The target is a peptidase inhibitor family I36 protein from Streptomyces.

Target sequence: MKGVRAKAAIASGAVLLAGLGMAATASPAQAAKSDCSSGALCAWLSSSYAGTPGQVWGNNTDLRQYNKFNDAGSVYNNGNSCDVRLYTLKNYEGRTYLLKRGYSISALKTHFADGRFKYGIASNKWVC

Starting nanobody, numbered sequentially along the chain: QWQLVESGGGLVQAGGSLRLSCTASGRISSNYYVGWYRQTAGNEREWVAYILGSGTTYYADSVKGRFTISRDNAKNTVYLQMNSLKPEDTAVYYCAAARLYGSGGYIELDKASWGQGTPVTVSS

Predicted complex (target, then binder):
């Protein structure tokens, strides 16, 4: 039922928009990682950084109050020098993942076999 | 509700300087992110620099050391001083302002106010 047809076959058209330099156009589905400001941790509701991100700076005990993090589908550490630890519960509790500086996860809800971020990111702490 | 107006763009030779201004019709308090973005035809919008309500500034790697963002709260204006300009800096420059939420600072660009843009051309 839930074929990944949109991802598999339609993704072959990854360039549904004709492809030739169309990657240079602001494709709505094209990742908007460039919207993520330096120093920020960014999250998008959709996978593959589609749309516009929510962005946070510093350590945050409650990201669930922000829809882009509470229901994150993708995430990007655009920090200047530090890694960021993502938590499944508020106040730096629960299961975690250390997202290295400059790294991102394009399909956060399904990335981990144990499903730890299926329901978004609840807090973050920078690890310098 | 807010209106942002960019100004200061123009034509300049490589190595030259320009100062862009982003003036808001409403008060820009310490609870606002103000960022500069730029876009060339056929390309994605690109973040350039921002200033947080705290006064903290950040710059894209491509402009570090050449661009400086600053703010004059009395004039509701944020400036982008662009020095040592290169042809690659040619773009339409936009400012965006978004309310910061929470003690750590949170924004969404889809809720930002955007200006109309000011074109900058750097000739070789």

All structures and binding effects described here come from computation, not from measurement.

The first variant carries G105S in CDR3 of the binder. In the starting design, which serves as the parent, G105 forms a backbone-to-backbone hydrogen bond with target W57. The mutation is predicted to weaken binding greatly, and no reliable pose emerges. Serine has the same backbone bonding groups as glycine, so the likely problem is a lack of room or a loop conformation that only glycine adopts easily.

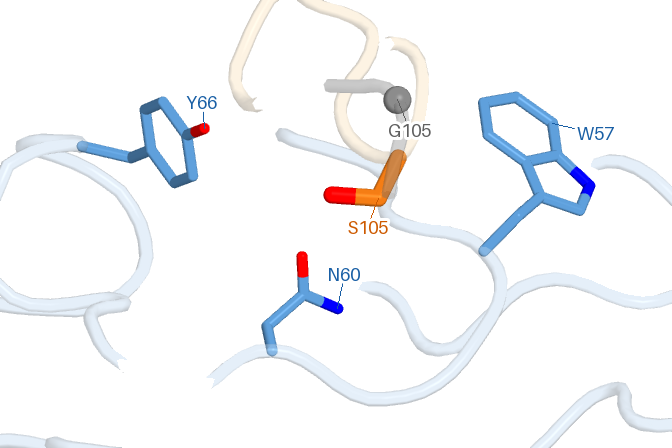
G105S is laid onto the parent's pose near target W57, N60 and Y66, with the old residue gray, the new one orange and target residues blue. Dashes in these pictures mark polar contacts in a single prediction; some don't hold up in repeat predictions, and the text doesn't count them.

Y50N and Y106F replace two binder tyrosines together. Y50, in CDR2, lies against target S37, S38 and W57 and hydrogen-bonds to W57 and the S38 backbone, while Y106 nestles among target G54, V56, Y66 and F69. The result is a large predicted loss. The complex cannot be modelled with confidence, and either the missing ring at 50 or the missing hydroxyl at 106 could be responsible.

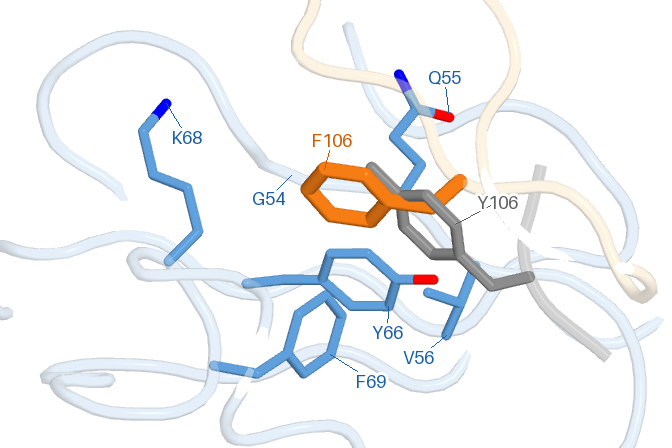
Y106F is shown with target G54, Q55, V56, Y66, K68 and F69.

The next variant combines Y58K, L100Y and S103G. In the parent, Y58 rests on target N80 and L100 on target W57, whereas S103 has no consistent partner. The predicted effect is negative, though less severe than in the earlier variants. With the pose uncertain, contacts cannot explain the loss or assign it to one mutation.

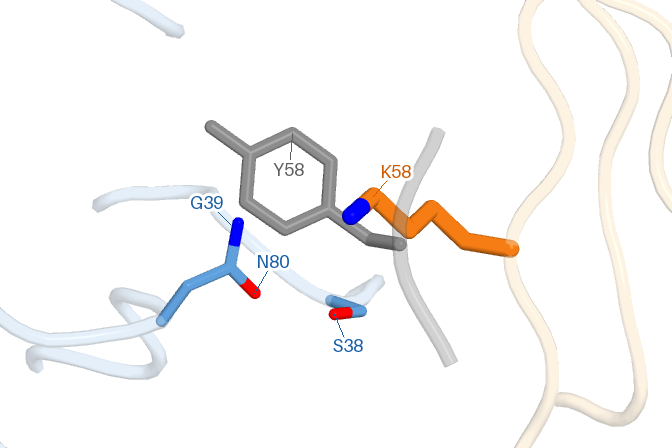
Y58K appears beside target S38, G39 and N80.

Y33H, L109Y and D110N alter both CDR1 and CDR3. Binder Y33 hydrogen-bonds to target S37 and touches W57, L109 contacts target D35, and D110 touches and hydrogen-bonds to target T52 while forming a salt bridge with K68. Binding is predicted to weaken sharply. No dependable structure results. Neutral asparagine cannot keep the salt bridge, which may contribute, but the other two mutations could matter as much.

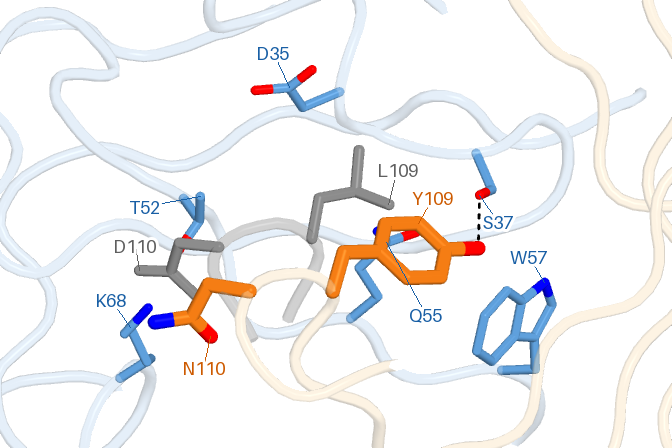
L109Y and D110N are drawn with target D35, S37, T52, Q55, W57 and K68.

G105W places tryptophan at the glycine whose backbone pairs with target W57. This brings a large predicted loss and leaves the binder without a well-defined pose. An indole can stack against other aromatic rings, but here it probably crowds the interface or distorts the loop.

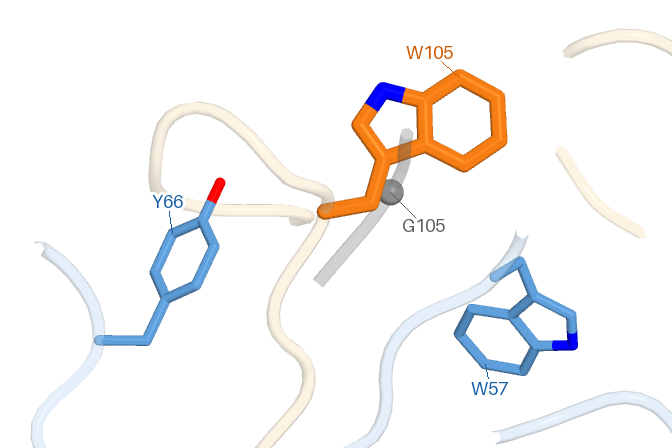
G105W is overlaid on the parent's pose next to target W57 and Y66.

G105L puts an aliphatic side chain at the same position, opposite the backbone of target W57. The predicted effect is strongly negative, again with no reliable pose. Small polar, aromatic and aliphatic replacements all fare similarly, which suggests that the difficulty lies in having a side chain here at all.

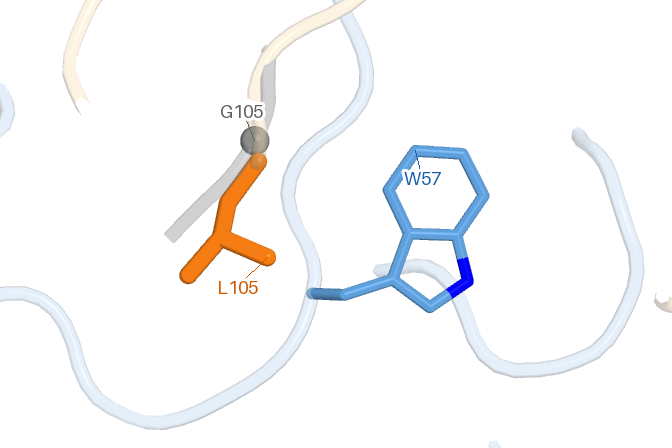
G105L is shown beside target W57.

Still on the starting design, Y50H, Y106L and I107L are made together. Y50 contacts target S37, S38 and W57, and Y106 sits among target G54, V56, Y66 and F69. I107 pairs its backbone with target Q55 and lies against Q55 and W57. The combination is predicted to weaken binding greatly. Its placement on the target is uncertain. Shrinking two tyrosines may cost packing, although no mutation is isolated.

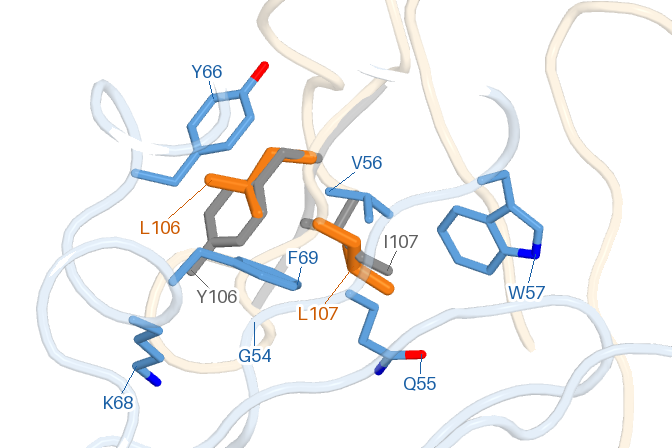
Y106L and I107L appear with target G54 to W57, Y66, K68 and F69.

E108D shortens an acidic CDR3 side chain by one methylene group. The parent's glutamate leans against target K68 without forming a salt bridge. The outcome is a large predicted gain, and this variant becomes the parent. D108 keeps the packing and adds a salt bridge to K68, the pose shifts, and binder L109 gains a backbone-to-backbone hydrogen bond with target P53. The shorter side chain probably positions its charge better and lets the neighboring backbone settle against the target.

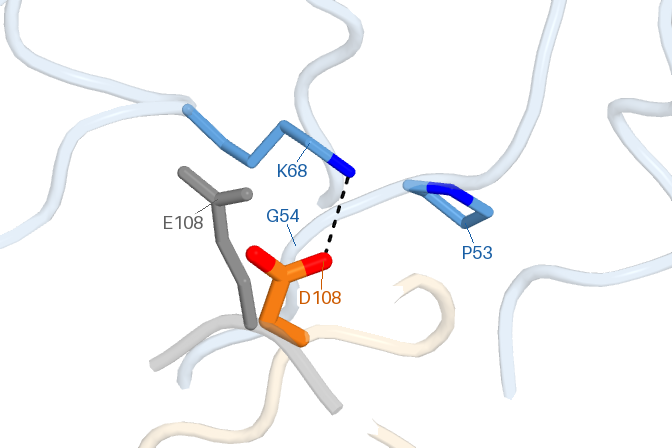
E108D is drawn with target P53, G54 and K68.

On this parent, D110R reverses a nearby charge. D110 hydrogen-bonds to target T52 through both backbone and side chain, and forms a salt bridge with target K68. The mutation is predicted to weaken binding substantially. In the shifted pose, R110 only grazes T52, although binder L100 gains contact with target W57. The likely cause is the loss of those polar bonds, compounded by a positive charge near the lysine.

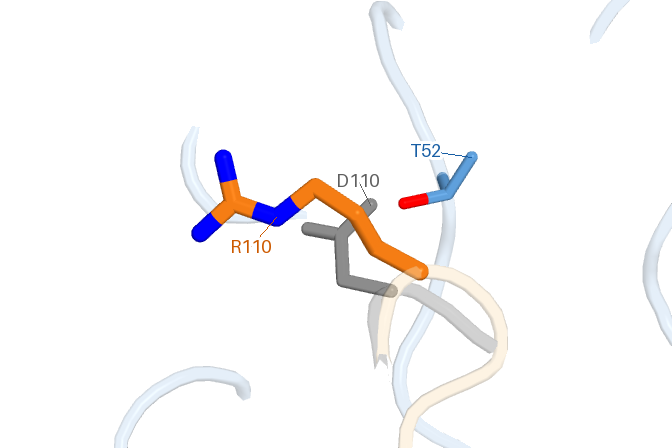
D110R is shown near target T52, with the parent laid onto the variant's pose.

Y106F is next paired with L109Y. Y106 occupies the patch formed by target G54, V56, Y66 and F69, while L109 touches target D35 and P53 and bonds to the P53 backbone. A large predicted loss follows, with no trustworthy pose to interpret. The hydroxyl at 106 may matter, or tyrosine may be too bulky at 109. Both mutations have appeared in earlier losses, but neither alone.

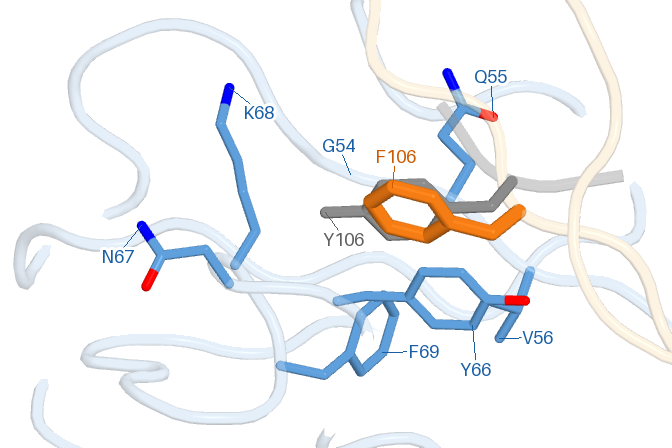
Y106F appears among target G54 to V56 and Y66 to F69.

Y33L changes only the CDR1 tyrosine that hydrogen-bonds to target S37 and rests on target W57. The predicted effect is negative. Leucine still contacts W57 in a shifted pose, but the bond to S37 disappears. A hydrophobic side chain therefore seems to do only part of the tyrosine's job.

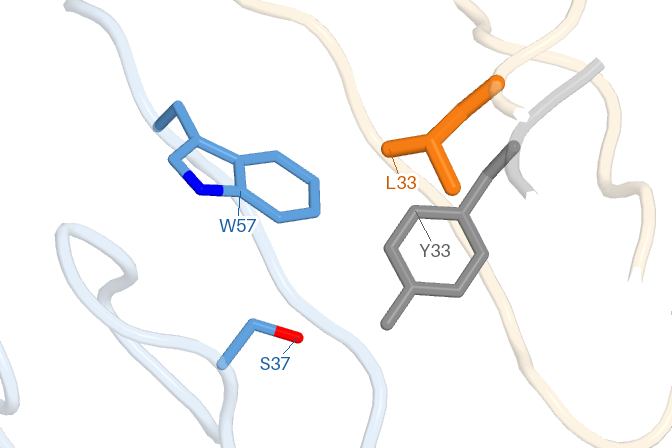
Y33L is drawn with target S37 and W57.

Y50G and I107L remove one side chain and move the branch point of another. Y50 lies against target S37 and W57 and hydrogen-bonds to W57 and the S38 backbone. I107 contacts target Q55 and W57 and pairs with the Q55 backbone. Together the mutations are predicted to strengthen binding, and both join E108D in the parent.

L107 preserves the contacts of isoleucine, while G50 makes no lasting contact. As the pose shifts, binder W47 gains a hydrogen bond to target S37, binder L52 meets target W57, and binder Y58 reaches target G39. Binder G105 loses its backbone bond to W57. The neighbors apparently compensate for the missing ring, though the gain cannot be assigned to either mutation.

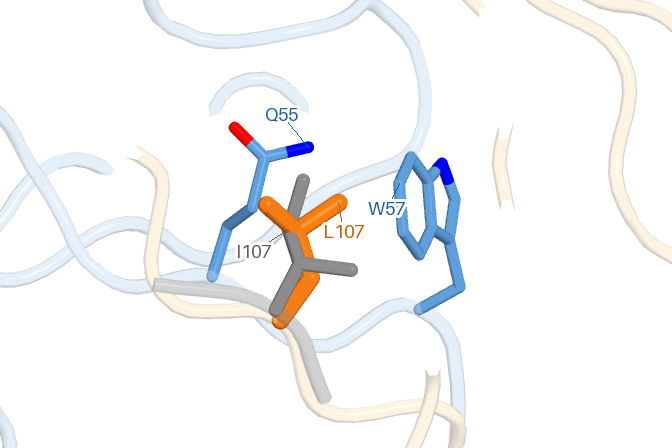
I107L is shown against target Q55 and W57.

G50Y, L52R and Y58N then remodel CDR2. In the parent, G50 has no steady partner, L52 rests on target W57, and Y58 covers target S38, G39 and W57. This variant gives a predicted gain and becomes the parent.

The restored Y50 lies against target S37 and W57 and hydrogen-bonds to W57, while R52 and N58 only brush the surface. The pose shifts, and the backbone bond with W57 passes from binder G104 to G105. Binder W47 loses its hydrogen bond to target S37, and binder Y101 its contact with target Y66. Y50 plausibly takes over the packing supplied by positions 52 and 58, but the three effects are not separated.

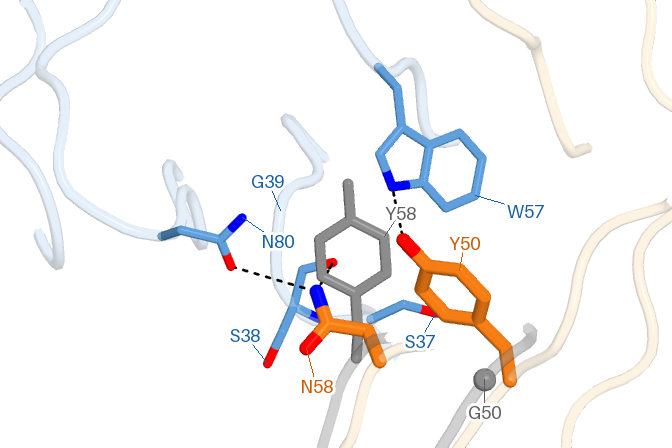
Y58N and G50Y appear with target S37, S38, G39, W57 and N80.

Y106V and D110L introduce two aliphatic residues into CDR3. Y106 contacts target G54, V56, Y66 and F69, and D110 has a hydrogen bond to target T52 and a salt bridge to K68. The predicted effect is strongly negative, and no convincing pose is found. Valine is probably too short to fill the tyrosine's place, and a leucine side chain can make neither of the aspartate's bonds. Either defect might suffice.

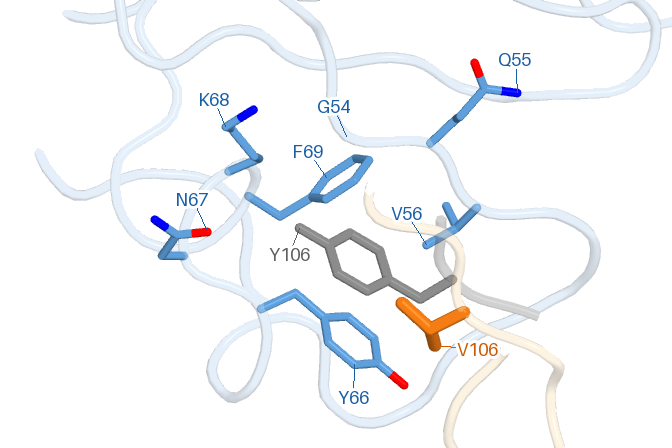
Y106V is laid onto the parent's pose among target G54 to V56 and Y66 to F69.

Another variant carries N58S, G104E and L109K. N58 lightly contacts target S38, G39 and N80, and G104 grazes target W57. L109 sits against target D35 and P53 and pairs with the P53 backbone. Binding is predicted to weaken greatly.

In the shifted pose, K109 keeps the P53 backbone bond, forms a salt bridge with target D35, and hydrogen-bonds to target Q55 and the D35 backbone. Both K109 and binder D110 press against target T52, E104 meets target G58, and S58 brushes target S38. These contacts do not explain the loss. Possible hidden costs include stripping water from the new charges and restricting the loop at 104.

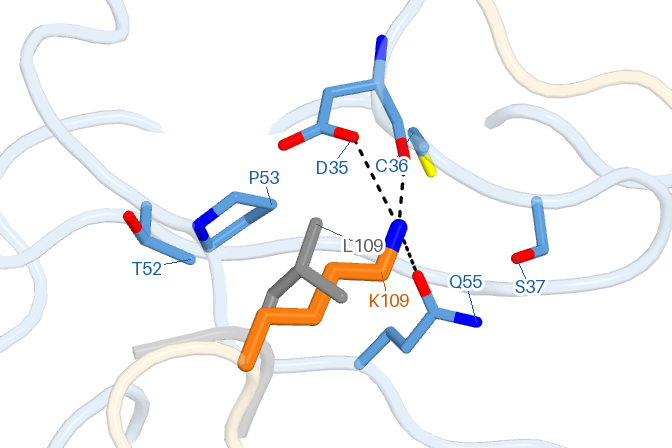
L109K is shown with target D35, C36, S37, T52, P53 and Q55, with the parent laid onto the variant's pose.

Y50E and R52Y move the aromatic ring within CDR2 and change the loop's charge. Y50 contacts target S37 and W57 and hydrogen-bonds to the latter, which R52 only skims. The pair produces a large predicted loss. The binder adopts a different pose, with Y52 against W57 and E50 in a salt bridge with target R5. This rearrangement suggests that the new residues suit the original site poorly, perhaps because a carboxylate at 50 finds no countercharge there.

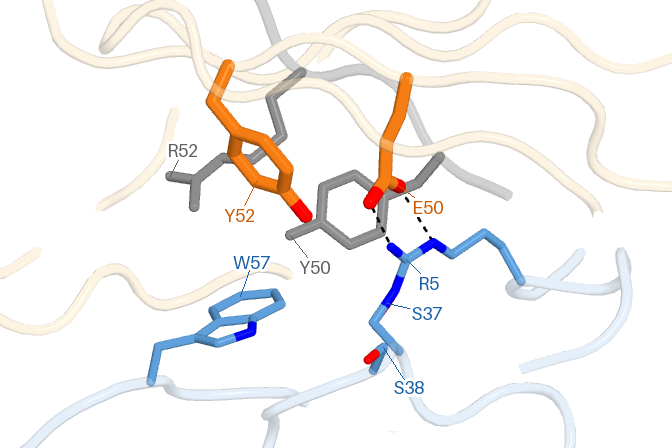
Y50E and R52Y are drawn with target R5, S37, S38 and W57.

Y50M, N58H and L109N are made on the same parent. Y50 engages target S37 and W57, N58 lightly touches target S38, G39 and N80, and L109 contacts target D35 and P53. The variant is predicted to weaken binding sharply.

The pose shifts, leaving M50 in only marginal contact with W57 and H58 against S38. N109 retains the packing and backbone bond with P53 and adds a hydrogen bond to target Q55, but it no longer covers D35, and binder L107 loses its packing against Q55. The added polar bond probably fails to repay the packing lost at several positions.

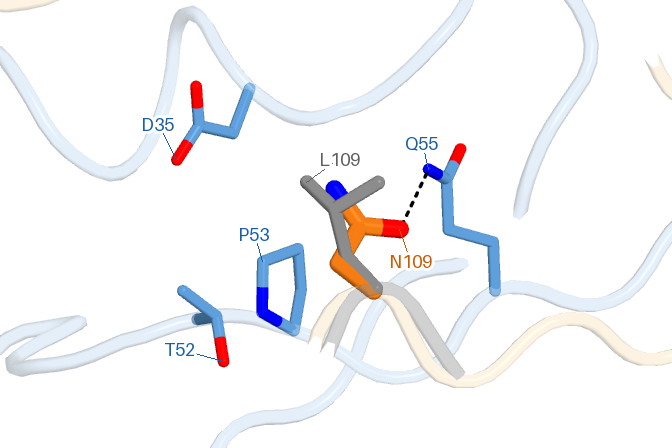
L109N appears beside target D35, T52, P53 and Q55.

The best design of the series differs from the start by L52R, Y58N, I107L and E108D. It is predicted to bind much more strongly, and its interface is modelled with confidence.

Final sequence: QWQLVESGGGLVQAGGSLRLSCTASGRISSNYYVGWYRQTAGNEREWVAYIRGSGTTNYADSVKGRFTISRDNAKNTVYLQMNSLKPEDTAVYYCAAARLYGSGGYLDLDKASWGQGTPVTVSS

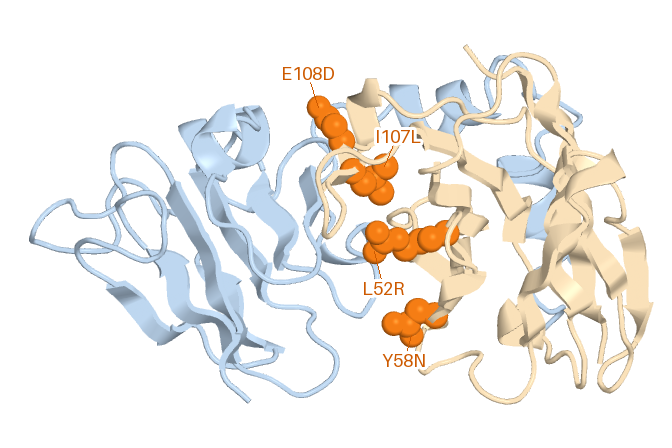
The final complex shows the target in pale blue and the binder in pale orange, with side chains that differ from the start as orange spheres.

Against this target, the predictions favor a CDR3 that pairs backbone to backbone with the target, joining binder positions 105, 107 and 109 to target W57, Q55 and P53. Glycine is preferred at 105, and leucine or isoleucine supplies the packing at 107. Tyrosine at 106 covers target G54, V56, Y66 and F69, and leucine at 109 covers target D35 and P53, although the evidence for both comes only from combined mutations. Single mutations support aspartate at 108 and 110, where the two carboxylates share target K68 and D110 also bonds to target T52.

Outside CDR3, the predictions favor tyrosines at binder positions 33 and 50, which combine packing and hydrogen bonding around target S37 and W57. Glycine at 50 is tolerated alongside I107L, so that ring is not indispensable. Positions 52 and 58 need little contact in the final design. The framework residues E44, R45 and W47, never varied here, contact the target between A32 and S38, with R45 forming a salt bridge to target D35.

The predictions argue against any side chain at binder position 105, the longer glutamate at 108, a positive charge at 110, and the loss of hydrogen bonding at 33. They also caution against trading well-packed residues for extra polar contacts, since a new salt bridge or hydrogen bond can accompany a large predicted loss.